Biochemist: What surface does this minibinder cover on the adhesin-like protein from Methanobrevibacter?

The target is: MLISVSCIWAADKVIYYENDTLIQYDSLNFTIPHGYGPLNSSQNETTVVFINEKNETINITVGDKLAKGNHTMFGSHTGYLNKTNSTFTFSYVDSGKNVTVSARSQPIILKVLEG

The starting binder is: QVKELYEEVIKLQEEIIEKGKKSPGSKRPIKIAKLYLQFLKANEGKLSEEELEILYEEAEELKKEVEAALQ

Predicted complex (target, then binder):
Amino acid sequence: MLISVSCIWAADKVIYYENDTLIQYDSLNFTIPHGYGPLNSSQNETTVVFINEKNETINITVGDKLAKGNHTMFGSHTGYLNKTNSTFTFSYVDSGKNVTVSARSQPIILKVLEG
Amino acid sequence: QVKELYEEVIKLQEEIIEKGKKSPGSKRPIKIAKLYLQFLKANEGKLSEEELEILYEEAEELKKEVEAALQ
């Protein structure tokens, strides 16, 4: 039974949207900046991934452990900020759920969290 | 017509969600369909026929994943 599960192996065709898009993921709101679009092949049960034409990603994870980092504020959220290999990661609790957002820059993370 | 194709892609994503609820192996395709539906709705009237054809093809592949899980 489990062995017969079909997989989608099509090459990703990404649409890079012209406008910011407000999405709801796991009952939480996020803003996806213009120039990004969903990257289908990278989606999993806890993480949604968006990519731009420069192959830079925004990852939003809900439900996993909070990432370690420096305790700080990002807009209205208090959490933990870290930088690893040119990627910024902000991890916080919202409505009893652990959230981690990663992007290439802090302004992008702020846009995701605050619109 | 672009409007008609847009509505067809919307309906296809809604179909994927409803079919996926009937299959325990369809959590991933349901999540993806819900994500695409939000982008479609946020960009009504702003997508070209070519972009909608791409979205239609992606939705058809996602539907195949759901149908395989239903057996």

Structural biologist: It covers a hydrophobic patch of strands and loops, including target Y17, I23, P38, V48 and F50, with polar N40 and E45 nearby. The binder's helix 2 lies across this patch, while helix 3 meets target K13 and I15. All the structures and binding effects we discuss are computed, not measured.

Biochemist: How does the first round, F39M+Q71N, fare?

Structural biologist: It ranks lower than the start, which remains the baseline. Binder F39, on helix 2, nestles among target Y17, T21, I23, I32, P38 and F50, whereas binder Q71 has no lasting contact. Losing the ring may be the cost, but the swaps come together and the variant cannot be placed reliably.

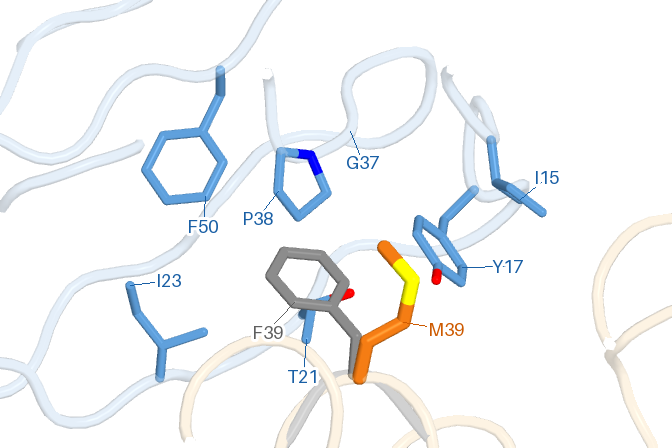
F39M is overlaid on the earlier pose near target Y17, I23 and F50, with the old side chain gray, the new orange and target residues blue. Each close-up shows one of several predicted models, with close polar atoms joined by dashes; the text counts only contacts that most of the models share.

Biochemist: What about K31Q, on helix 2?

Structural biologist: It is expected to reduce affinity sharply. The lysine lies against target Y25 and E45, hydrogen bonding to Y25 and the backbone of N44 and E45. Shorter, neutral glutamine may not manage this, though its pose is too uncertain to tell.

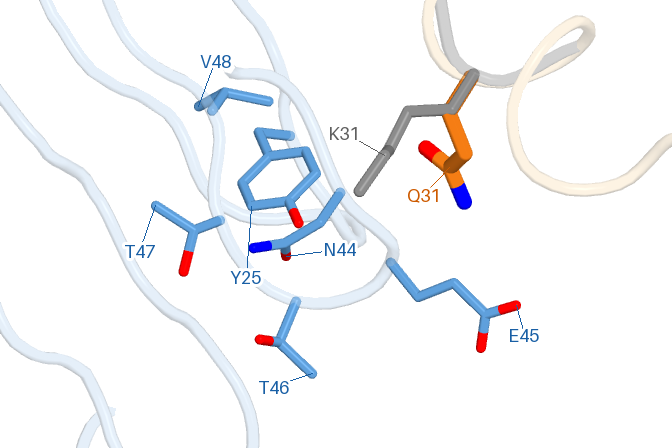
K31Q is overlaid on the earlier pose beside target Y25, N44 and E45.

Biochemist: And E51R, on helix 3?

Structural biologist: It ranks far higher and becomes the baseline. Both side chains rest on target I15, so the contacts don't explain the gain. Later models pair this arginine with target E18, suggesting that positive charge suits the spot.

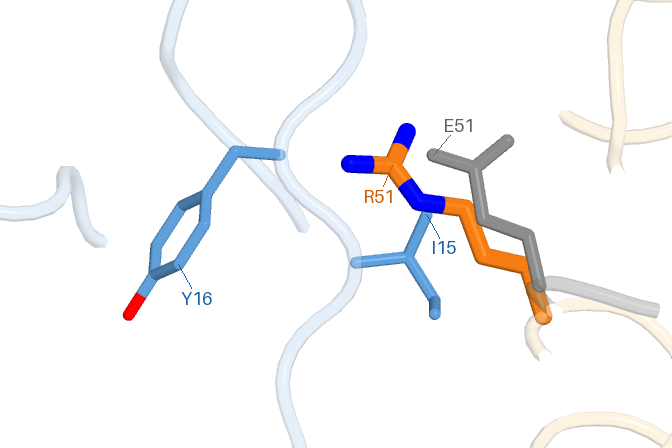
E51R is shown with target I15 and Y16.

Biochemist: What does Y36W do on helix 2?

Structural biologist: It underperforms in silico. Tryptophan keeps tyrosine's contact with target P38 and also reaches N40, but its bulk may fit this loop less comfortably.

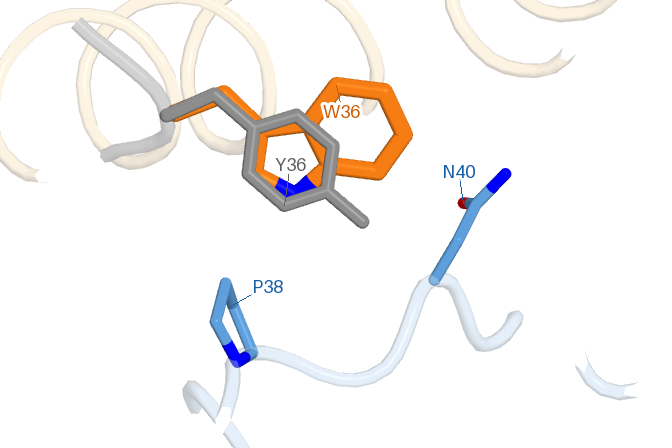
Y36W is shown with target P38 and N40.

Biochemist: And N43Q, further along that helix?

Structural biologist: That swap is predicted to be very damaging. Either amide touches target Y17. Elsewhere, binder R28 loses a hydrogen bond to target N40, which binder Y36 now touches, so the extra length may disturb how the helix sits.

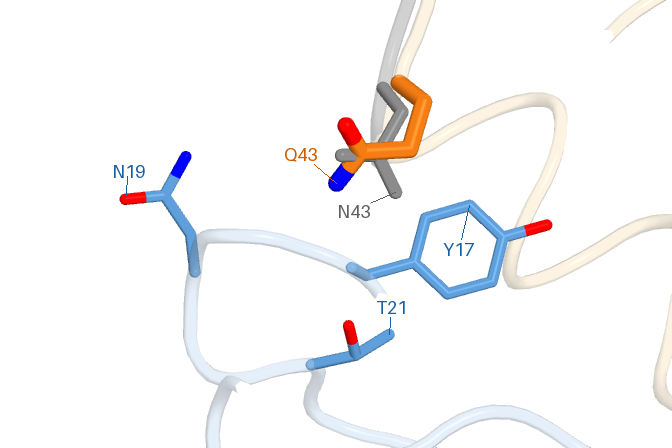
N43Q appears beside target Y17, N19 and T21.

Biochemist: How about Y36F?

Structural biologist: It is superior by the score and joins E51R in the baseline. Without its hydroxyl, the ring contacts target L39 and N40 as well as P38. A compact, nonpolar ring seems to settle against this loop better than tyrosine or tryptophan.

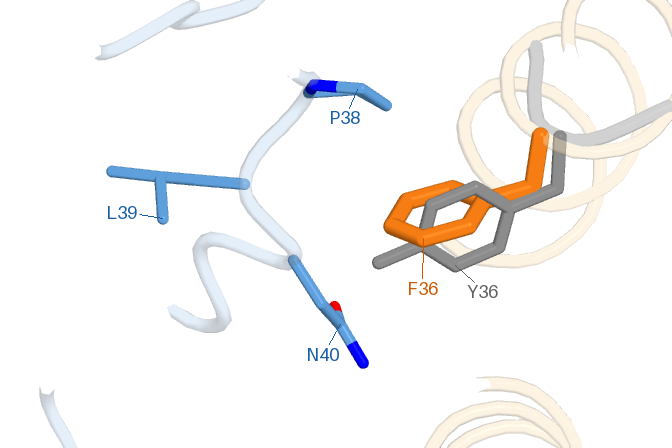
Y36F appears beside target P38, L39 and N40.

Biochemist: What comes of K31R+I54L?

Structural biologist: The pair ranks far lower. Arginine keeps lysine's contacts and adds a hydrogen bond to the target's N44 backbone. On helix 3, leucine retains target I15 but loses K13, and binder F36 leaves target L39. The lost packing may matter, but neither swap can be blamed alone.

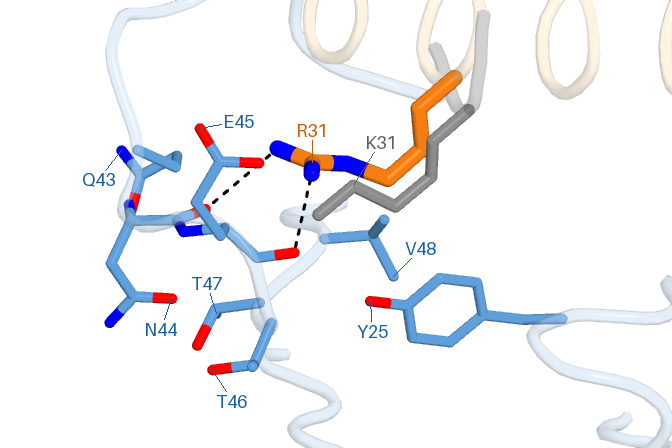
K31R is drawn with target Y25, N44, E45 and V48.

Biochemist: And R28K+E61K?

Structural biologist: Together they are expected to enhance affinity, and both enter the baseline. On helix 2, R28 hydrogen bonds to target N40 and the S41 backbone; K28 instead bonds to the backbone of N44 and T47 and leans on E45. On helix 3, K61 reaches the target's A11 backbone, where E61 has no stable partner. Binder S26 also gains a hydrogen bond to target E45. Either swap could be responsible.

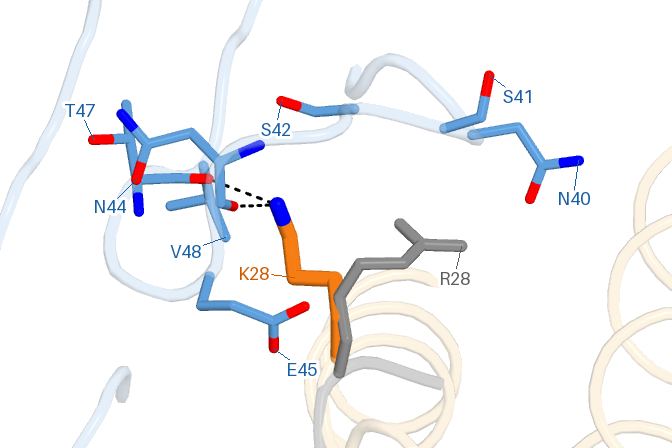
R28K is drawn with target N40, N44, E45 and T47.

Biochemist: What happens with F39Y?

Structural biologist: It underperforms badly in silico. Tyrosine touches target I15 and Y17, giving up T21, I23, I32, P38 and F50. The largely nonpolar pocket probably accommodates a hydroxyl poorly, since burying one without a partner is costly.

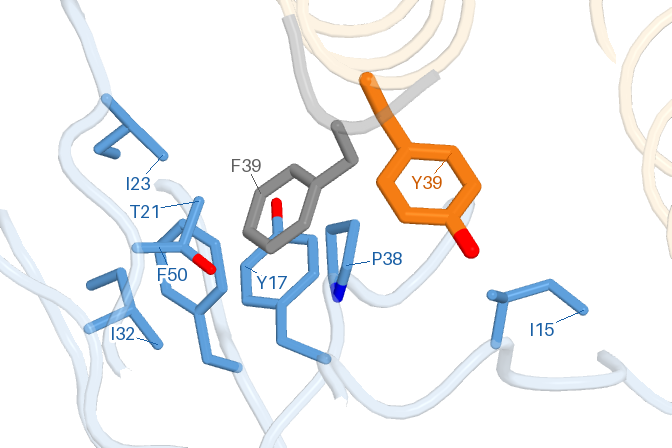
F39Y is shown among target I15, Y17, I23 and F50.

Biochemist: And F36R?

Structural biologist: It is far inferior by the score. Arginine only grazes target N40, abandoning the ring's packing against P38 and L39. A flexible, charged chain seems a poor substitute for a flat, nonpolar face.

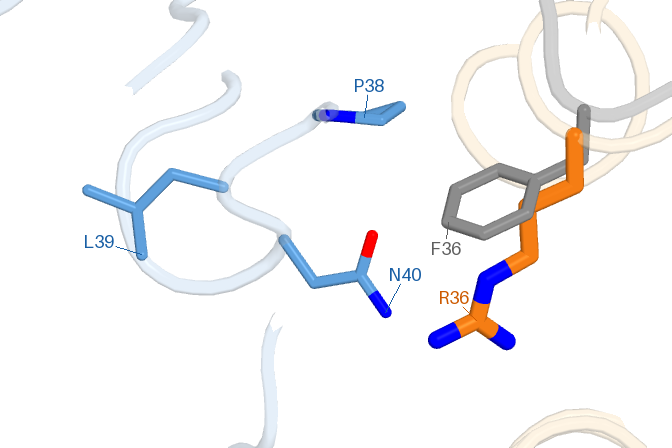
F36R is shown beside target P38, L39 and N40.

Biochemist: What about L47A, in the loop between helices 2 and 3?

Structural biologist: It is predicted to be highly damaging. Leucine merely brushes target Y17 and alanine has no persistent contact, so direct packing explains little. Distant binder residues S26 and K28 lose contact with target E45, hinting that leucine helps position the helices.

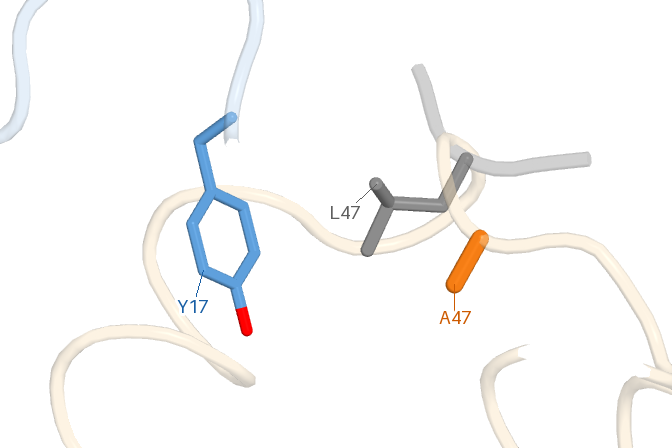
L47A appears with target Y17.

Biochemist: How does E58S, on helix 3, compare?

Structural biologist: It is predicted to be tolerated, ranking about level, and the baseline keeps E58. Glutamate hydrogen bonds to target N40 and the K13 backbone, but sits near negatively charged D12. Serine retains only a bond from its backbone to N40, while binder K61 gains a salt bridge to target D12. Relief from repulsion may offset the lost contacts.

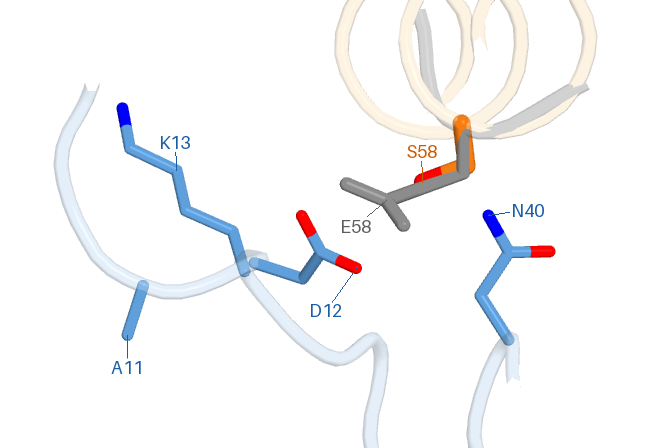
E58S appears with target D12, K13 and N40.

Biochemist: And the round with F39W+E58D?

Structural biologist: It ranks much lower, and the binder shifts. Tryptophan loses target I23, I32 and F50, reaching G37 and the target's Y36 backbone instead, while aspartate touches only N40. The larger ring may not fit the pocket, though its effect isn't isolated.

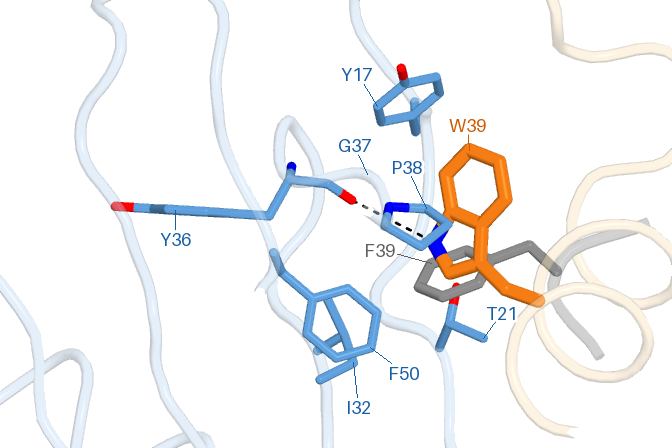
F39W is drawn among target Y17, Y36, G37 and P38.

Biochemist: What about S26N+E58D?

Structural biologist: This pair is expected to reduce affinity greatly. Serine, in a binder loop, hydrogen bonds to target E45, which asparagine scarcely reaches. The shorter aspartate stays on target N40 but loses D12 and K13. Since E58S sheds those contacts too, their loss alone is an unlikely explanation.

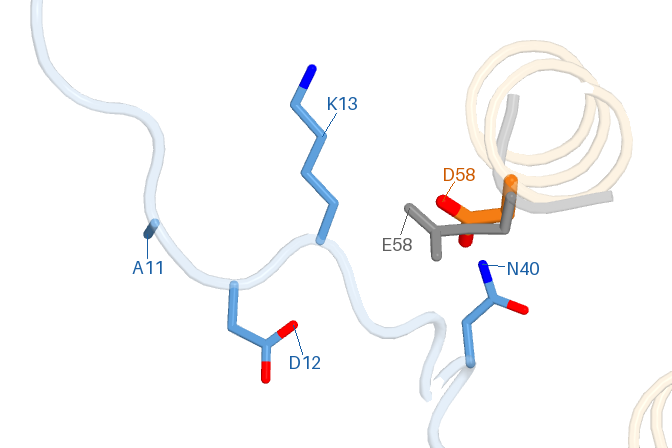
E58D is drawn beside target D12, K13 and N40.

Biochemist: And F39G?

Structural biologist: It ranks far below the baseline, with no dependable pose. Glycine leaves nothing to fill the pocket around target I23 and F50, and may also loosen helix 2.

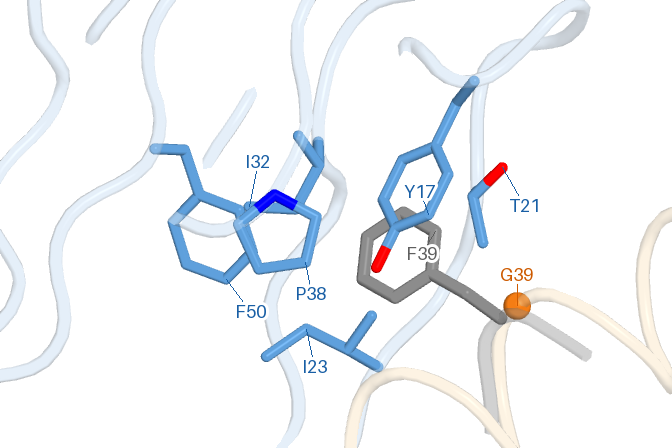
F39G is overlaid on the earlier pose among target Y17, I23 and F50.

Biochemist: How does R51Y+I54Y do?

Structural biologist: It underperforms severely in silico. Binder R51 has a salt bridge to target E18 and rests on I15, while binder I54 meets K13 and I15. In a shifted pose, the tyrosines touch target V14 and W9 instead, and binder F39 loses target I23, I32 and F50. Together, the rings may be too bulky for the original seating.

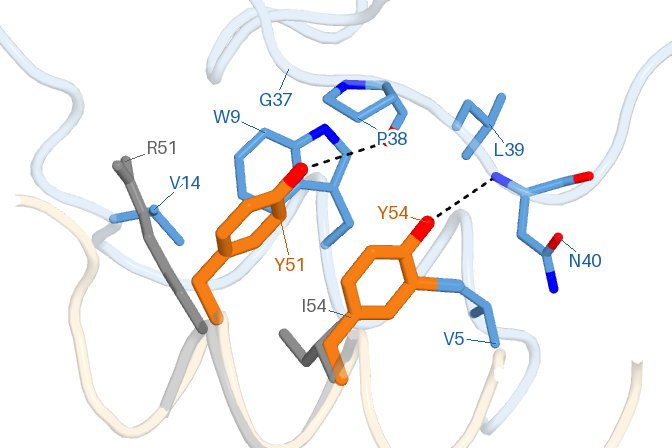
R51Y+I54Y is shown near target W9 and V14, with the old binder overlaid on the new pose.

Biochemist: What does E58K do?

Structural biologist: It is inferior by the score. Lysine keeps the bond to the target's K13 backbone and reaches A11, but no longer hydrogen bonds to N40. Binder S26 and K28 also lose their bonds around target E45. Those losses may outweigh any benefit of reversing the charge near target D12.

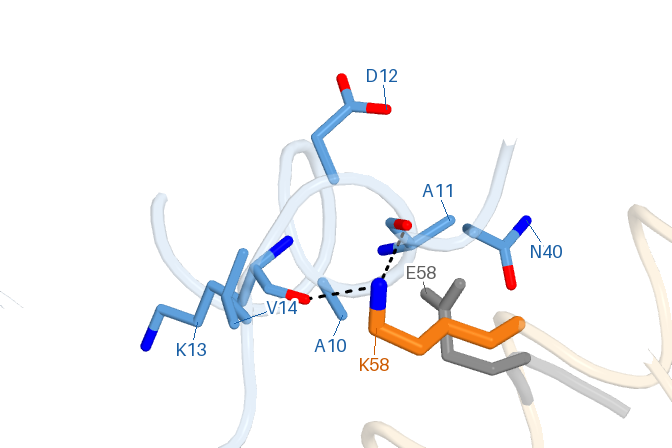
E58K is shown with target A11, D12, K13 and N40.

Biochemist: And R51K+L55R, both on helix 3?

Structural biologist: The combination is predicted to be strongly damaging. Lysine stays on target I15 but trades the E18 salt bridge for a hydrogen bond to the Y16 backbone. Where leucine packs against target I15, arginine only skims I15 and N40. Either loss could contribute.

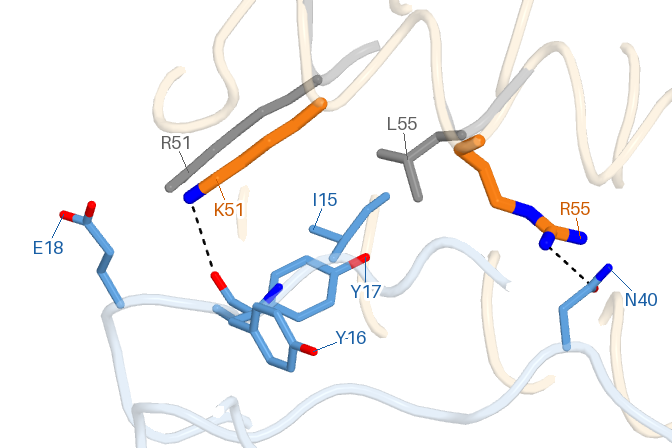
R51K+L55R appears with target I15, Y16, E18 and N40.

Biochemist: Which design comes out best overall?

Structural biologist: The one carrying R28K+Y36F+E51R+E61K, which ranks far higher than the start and has a confidently predicted interface.

Its sequence is: QVKELYEEVIKLQEEIIEKGKKSPGSKKPIKIAKLFLQFLKANEGKLSEERLEILYEEAEKLKKEVEAALQ

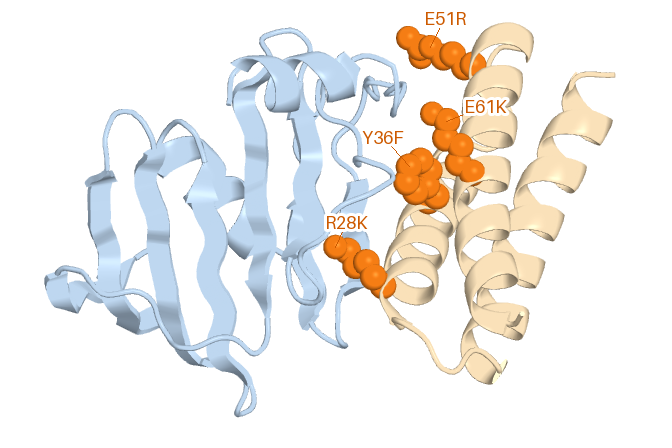
The final complex shows the target pale blue and the binder pale orange, with side chains that differ from the start as orange spheres.

Biochemist: So what does this target want from a binder?

Structural biologist: The predictions favor a nonpolar center on helix 2: phenylalanine at 39 in the pocket around target I23 and F50, binder L35 beside it, and phenylalanine at 36 against target P38 to N40. Around that center, they favor lysine at 31 for target Y25 and the E45 backbone, short asparagine at 43, and leucine at loop position 47.

On helix 3, they favor arginine at 51 near target E18. Binder I54 and L55 cover target I15, and lysines at 28 and 61 bond to the target's backbone, though support for these residues comes only from paired swaps. Position 58 accepts glutamate or serine better than lysine.

The swaps to avoid, by these predictions, add a hydroxyl, bulk or charge to the central rings, or remove them. Even conservative changes nearby, such as N43Q, can be costly, and extra contacts alone don't ensure a higher rank.